# Mutating a minibinder against a GNAT domain protein

The target was a YitH/HolE acetyltransferase (GNAT) domain-containing protein.

Target sequence: MLVREMLDDEVEEVILTEYEKFGNSVFAELSMTDFRKKVLVVDKLKGFAIVFWNDEEFYIGRIFAENSEVEKTLIEKCVVEASKMNFKEVLMEVPVEEDITRLLAFGFIVKEIVKHRYGICKHAFKLSYQI

Starting binder sequence: MSFREAMRRIIKQLLKIKGITRTIAVSLALYFYEGVKDYGMSPEEVAEILRELLKKKGIDVDESDFDGVDWDEFQELVESS

Predicted structure:
């Protein structure tokens, strides 16, 4: 399974697919900020991961994957990228309603609960993977 | 006209703006879509917001840069989706 960086001519397909699947686009929103960002893609866009970082923190902002094997491969590559950049942990925020069993099995821990992250009573787990 | 076809037409026009990247063009096109769909904004309101965002990115845009965009067609798409 080949994971590579997104090509410039794939940007439209990635952003529009993200928007259609999730109702918003973290990648498009990050483009208006000072965060640095990167997209990793798998096999003709069967999956992609959006990561962003500043001098202090590295986040997985979005993962789209057609199955759990693609998801795991993408997470592994995100950890490798963070390690190459000398980050000590990989962070992500997910709605508390999501099943995070696969993320916990991968080695993420719940660092805290971010109350009202997505609106009133719509909380998030803040997850951390220690490198 | 599908969502993707309408978005591509708007993105194509935004890509004509000097200094714009593909990422910025697509991001701004989504701003247009959301501005009209979720907030009921007029084309003039959206264009002003886009000009302000582009200026923050160091891209100077006048109103004629948007003349090739068919805002009526885009608005019909948004309202039908």
């Amino acid at each position: 399974m080949l994971v590579r960086e997104m090509l410039d001519d794939e940007v439209e397909e990635v952003i529009l697919t993200e928007y259609e699947k999730f109702g918003n686009s973290v990648f498009a929103e990050l483009s208006m900020t000072d965060f640095r960002k990167k997209v990793l893609v798998v096999d003709k866009l069967k999956g992609f991961a959006i990561v962003f970082w500043n001098d202090e923190e590295f986040y997985i902002g979005r993962i789209f994957a057609e199955n759990s094997e693609v998801e795991k491969t993408l997470i592994e590559k995100c950890v490798v990228e963070a390690s190459k950049m000398n980050f000590k942990e990989v962070l992500m925020e997910v709605p508390v309603e999501e099943d995070i069993t696969r993320l916990l099995a991968f080695g993420f821990i719940v660092k805290e609960i971010v109350k009202h992250r997505y609106g009133i009573c719509k909380h998030a787990f803040k997850l951390s993977y220690q490198i | 006209m599908s969502f993707r076809e309408a978005m591509r037409r708007i993105i194509k026009q935004l890509l004509k703006i000097k200094g714009i990247t593909r990422t910025i063009a697509v991001s701004l096109a989504l701003y247009f879509y959301e501005g009209v769909k979720d907030y009921g904004m007029s084309p003039e309101e959206v264009a002003e917001i886009l000009r302000e965002l582009l200026k923050k990115k160091g891209i100077d845009v006048d109103e004629s840069d948007f003349d090739g965009v068919d805002w009526d067609e885009f608005q019909e798409l948004v309202e039908s989706s």

All structures and binding changes were computed predictions, not laboratory measurements.

## Mutant 1

The binder took Y to P at position 33 and E to Y at position 34, where both residues had rested against target Y19. Predicted affinity turned out lower than that of the starting design, which remained the baseline. Y34 still met target Y19, but P33 hardly reached it. Proline may have both removed useful packing and disturbed helix 2.

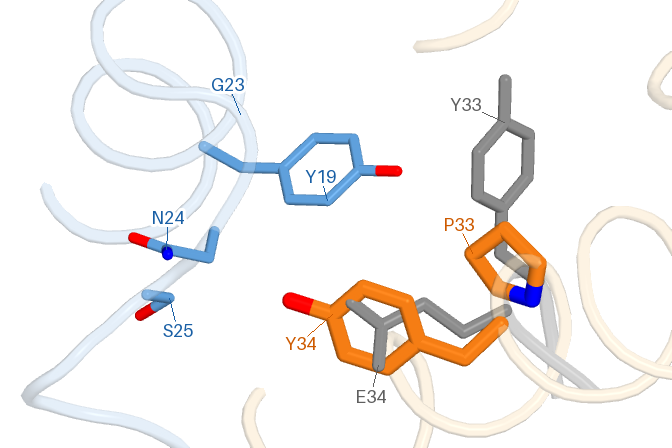
E to Y at position 34 and Y to P at position 33 near target Y19, G23, N24 and S25, with old side chains gray, new ones orange and target residues blue. These views use one predicted model apiece and draw its polar contacts as dashes; some don't hold up in repeat predictions, and the text doesn't count them.

## Mutant 2

This mutant combined I to R at position 11, I to Q at position 24 and S to W at position 27. Binder I11 had touched target E12, I24 had grazed target S31 and M32, and S27 had sat against target A28, hydrogen bonding to its backbone. Per the model, the combination probably lowered affinity sharply, and it was dropped. No reliable pose emerged, though tryptophan may have been too bulky so near the target backbone.

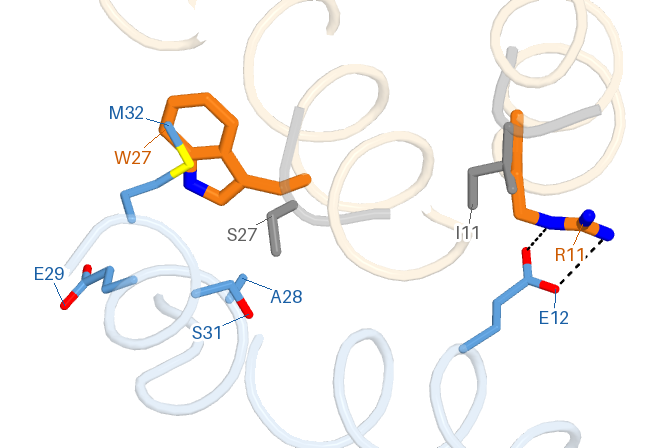
S to W at position 27 and I to R at position 11, with target E12, A28 and S31.

## Mutant 3

Next came F to R at position 3 and S to R at position 27. Binder F3 had covered target L16, Y19 and E20, while S27 adjoined target A28. Relative to the baseline, predicted binding deteriorated severely, and neither mutation was kept. The binder could not be placed with confidence. Long, charged arginine plausibly suited neither the largely nonpolar patch nor the snug serine site.

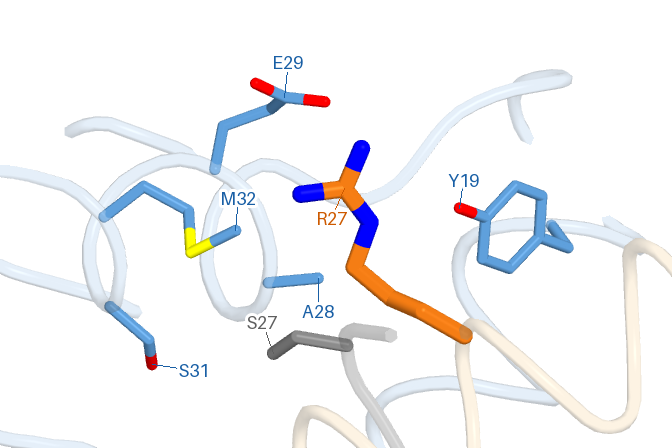
S to R at position 27, with target Y19, A28, E29 and S31.

## Mutant 4

The only mutation was L to Y at position 28, where leucine had just brushed target M32. Modelled binding appeared roughly unchanged, so leucine stayed. The tyrosine packed against M32, and binder S27 switched its hydrogen bond from the target's A28 backbone to S31. There was apparently room for a ring but little to gain from it.

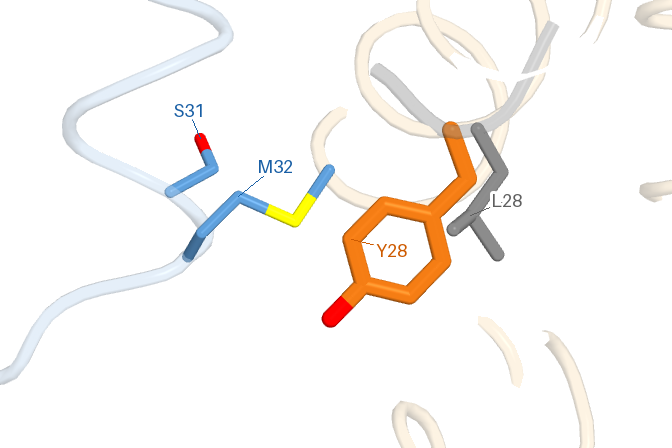
L to Y at position 28, with target S31 and M32.

## Mutant 5

I to M at position 11 accompanied V to T at position 26. Both old residues had contacted target E12, and the valine also target I15. The pair left the binder's predicted hold tighter and became the baseline.

M11 retained target E12, while T26 retained only target I15. Elsewhere, binder T23 replaced R22 against target V11, D38 gained a hydrogen bond to target Y19, and S27 lost its bond to the target backbone. Threonine may have suited this partly polar edge, but its effect was not separated from methionine's.

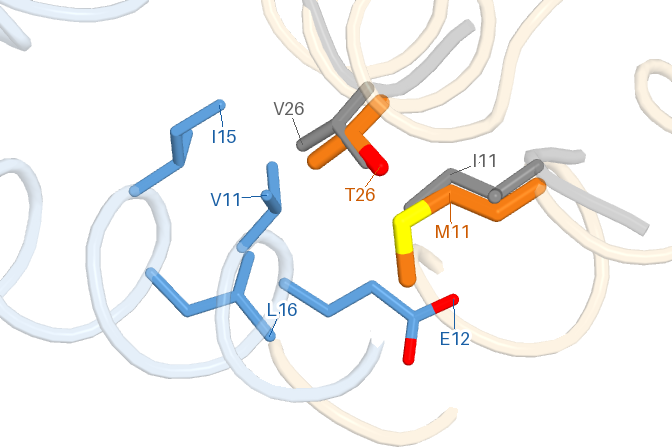
V to T at position 26 and I to M at position 11, with target V11, E12, I15 and L16.

## Mutant 6

The mutations were R to K at position 4 and L to I at position 30. Binder R4 had formed salt bridges with target E13 and E20, packed against L16 and E20, and hydrogen bonded to T17. Binder L30 had leaned on target Y19. With these changes, engagement was predicted to be impaired, and the baseline stood.

Lysine preserved the arginine's contacts, and I30 added target L16. The hydrogen bond to target Y19 passed from binder D38 to E34. These contacts did not explain the decline.

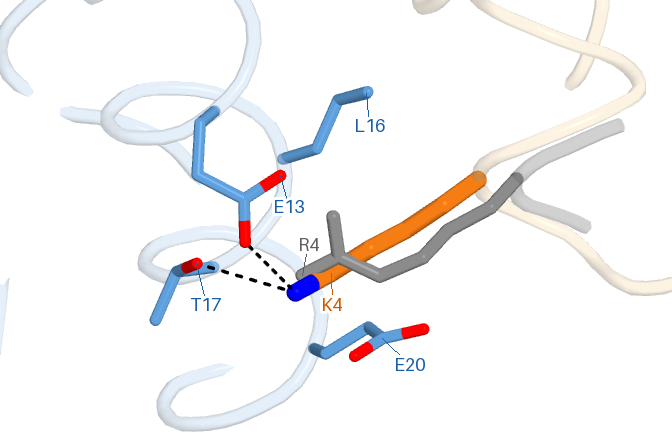
R to K at position 4, with target E13, L16, T17 and E20.

## Mutant 7

Binder helix 2 received S to V at position 27, L to Y at position 28 and L to Y at position 30. The old residues had touched target A28, M32 and Y19, respectively. Computed affinity came out far lower, and the set was discarded. The model found no trustworthy pose. Since Y28 alone had been tolerated earlier, crowding at position 27 or 30 seemed the likelier cause.

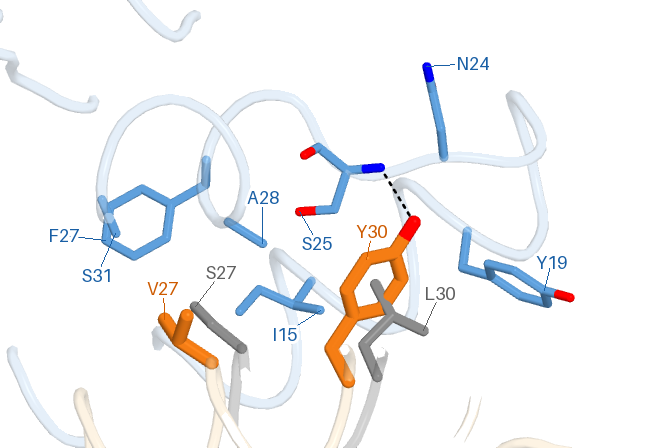
L to Y at position 30 and S to V at position 27, with target I15, Y19, A28 and S31.

## Mutant 8

F to W at position 3 was paired with R to K at position 4. Binder F3 had lain across target L16, Y19 and E20, while R4 bridged target E13 and E20. According to the model, affinity probably fell steeply, so both originals stayed.

W3 kept the same partners, but K4 lost the salt bridge to target E13 and the hydrogen bond to T17. Lysine had maintained these in mutant 6, so the larger ring may have shifted helix 1.

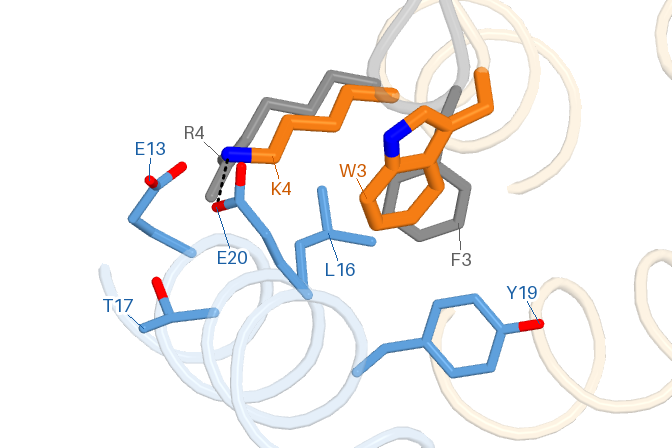
R to K at position 4 and F to W at position 3, with target E13, L16, Y19 and E20.

## Mutant 9

This mutant carried T to Y at position 26 and Y to G at position 31, replacing residues that met target I15 and M32, respectively. Against the baseline, modelled binding deteriorated greatly, and the pair was dropped. No dependable complex was predicted. Tyrosine may have overfilled a site that accepted valine and threonine, and glycine may have destabilized helix 2.

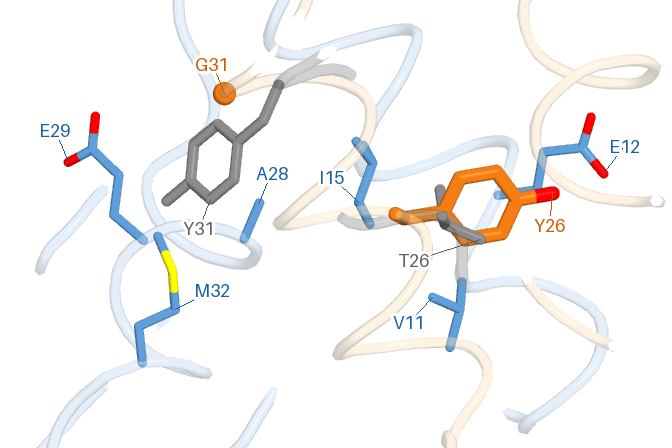
T to Y at position 26 and Y to G at position 31, with target E12, I15, A28 and M32.

## Mutant 10

Q to A at position 13 changed a binder residue with no consistent target contact. Predicted binding looked improved, and this became the baseline. Alanine made no steady contact either, so the interface offered no explanation. Its preference for helices may have stabilized helix 1.

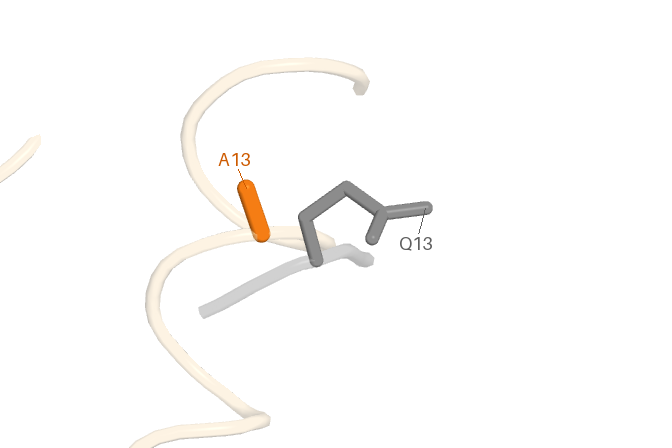
Q to A at position 13, with no target residue near enough to draw.

## Mutant 11

M to V at position 7 came with K to H at position 57. Binder M7 had touched target L16. Binder K57 had packed against target M32 and hydrogen bonded to the backbone of S31 and T33, despite the nearby like charge of target K37. Engagement was expected to be impaired by the pair, which was not retained.

V7 still reached target L16, but H57 exchanged the lysine's hydrogen bonds for bonding to the target's M32 backbone. Binder M11, L30 and Y31 also lost packing. Histidine perhaps lacked the reach to replace lysine, though valine could have contributed.

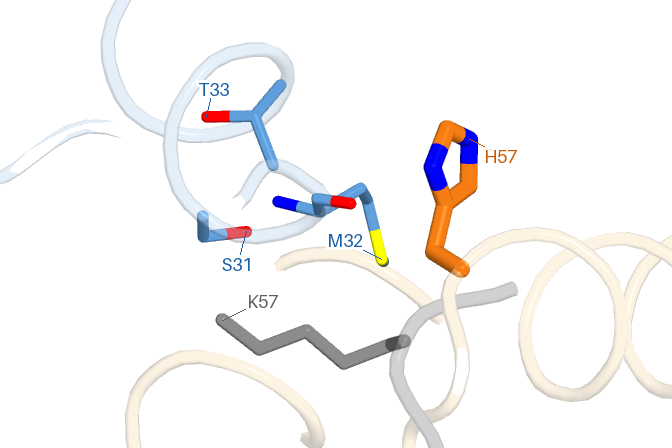
K to H at position 57, with target S31, M32 and T33.

## Mutant 12

The binder took L to F at position 14, which had no stable target contact, and E to T at position 34, which adjoined target Y19. These left its computed hold tighter, and both were carried forward.

F14 stayed out of the interface and T34 kept target Y19. Binder S27 regained its bond to the target's A28 backbone and touched M32, which binder L28 and Y31 released. Better internal packing or less negative charge facing an acidic target might have helped.

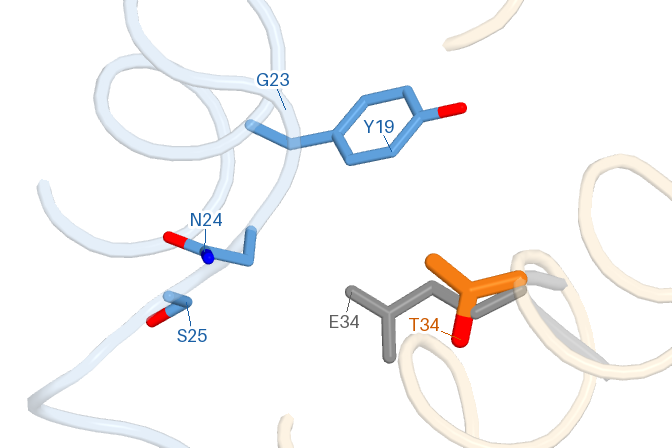
E to T at position 34, with target Y19, G23, N24 and S25.

## Mutant 13

Here R to S at position 22 joined I to L at position 24. Binder R22 had formed a salt bridge with target E12, and I24 had touched target M32. Predicted affinity proved much lower, and the baseline was kept.

L24 still met target M32, but S22 had no lasting contact, and binder S27 and K57 lost their backbone bonds to target A28 and T33. Losing the salt bridge was a plausible cause, though it was not tested alone.

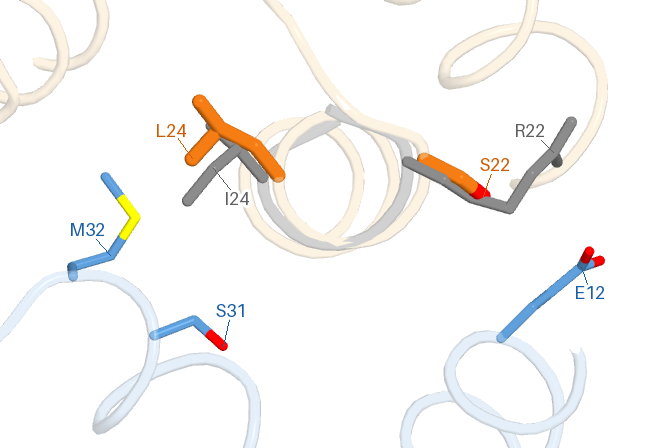
I to L at position 24 and R to S at position 22, with target E12, S31 and M32.

## Mutant 14

The mutations were M to I at position 7, Y to L at position 31 and L to K at position 53. Binder M7 had contacted target L16, Y31 had skimmed target A28, E29 and M32, and L53 had rested on target M32. Per the model, the set probably boosted affinity, and it became the baseline.

I7 and K53 kept their partners, while L31 settled against target A28 and E29. Binder R8 gained a salt bridge to target E12 as M11 withdrew, and T23 reached target F27. Leucine may have fitted more closely and lysine complemented the target's acidity, but no mutation could be credited alone.

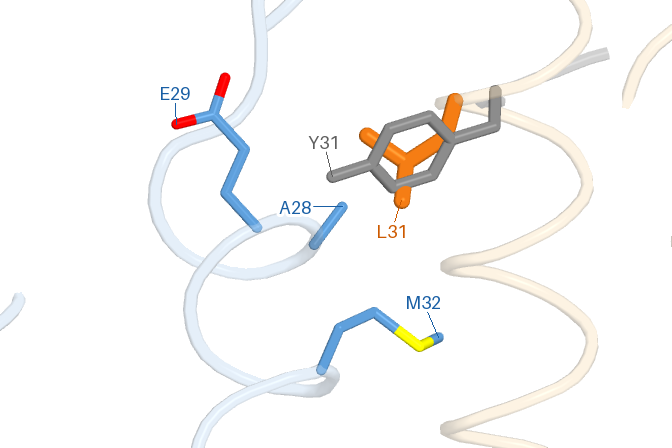
Y to L at position 31, with target A28, E29 and M32.

## Mutant 15

This mutant combined M to P at position 11, L to E at position 28 and K to Q at position 53. Binder M11 had only grazed target E12, while L28 and K53 lay against target M32. Compared with the baseline, predicted binding worsened drastically, and none was kept. The pose was too uncertain to interpret. Proline could have broken helix 1, and glutamate was probably a poor partner for methionine.

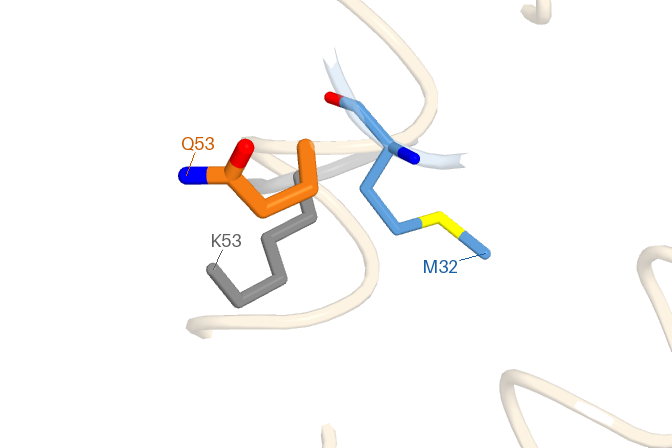
K to Q at position 53 beside target M32, with the mutant laid onto the baseline's pose.

## Mutant 16

D to K at position 60 reversed a charge in a binder loop, at a residue without steady target contact. Modelled binding seemed essentially unchanged, and aspartate stayed. Lysine found no partner either, presumably being too far from the target.

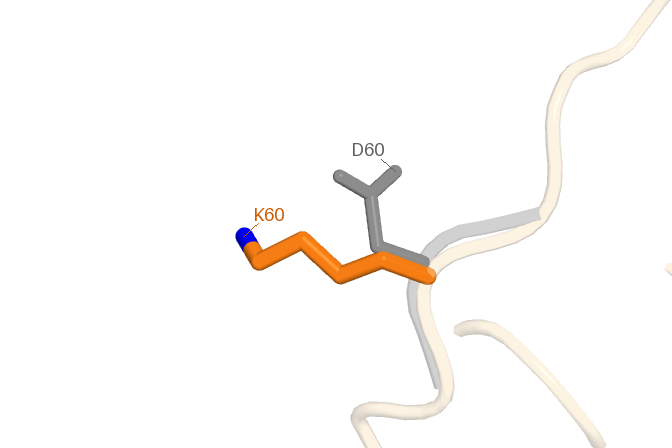
D to K at position 60, with no target residue close enough to show.

## What the predictions favored

The best design was mutant 14, predicted to bind far better than the start, with a confidently modelled interface. It carried I7, M11, A13, F14, T26, L31, T34 and K53.

Final binder sequence: MSFREAIRRIMKAFLKIKGITRTIATSLALLFYTGVKDYGMSPEEVAEILREKLKKKGIDVDESDFDGVDWDEFQELVESS

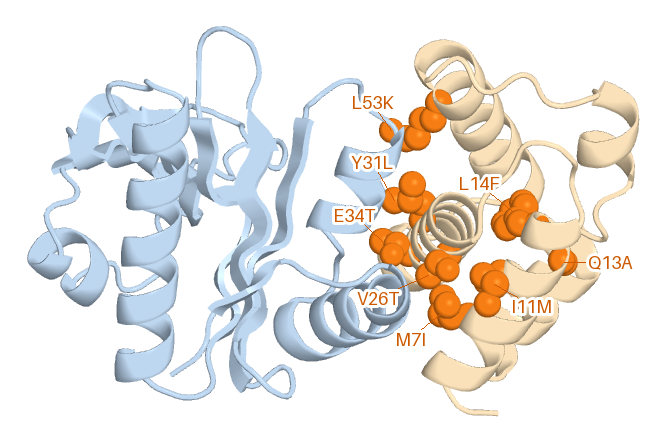
The final complex, with the target pale blue, the binder pale orange and side chains that differ from the start as orange spheres.

The predictions favored nonpolar packing bordered by positive charge. Binder F3 and I7 covered target L16, while binder F3, L30 and Y33 surrounded target Y19, to which D38 hydrogen bonded. Arginines at binder positions 4, 8 and 22 paired with target E12, E13 and E20. Binder I24, L28, K53 and K57 enclosed target M32, with the long K57 also bonding to the neighbouring backbone. Between these patches, the model preferred small polar residues at binder positions 26 and 27 and leucine at 31.

Because most mutations came in groups, the cautions remained inferences. The predictions argued against bulk at binder positions 26 and 27, larger side chains at 3 and 30, shortening R4, R22 or K57, an acid beside target M32, and proline or glycine within the contacting helices.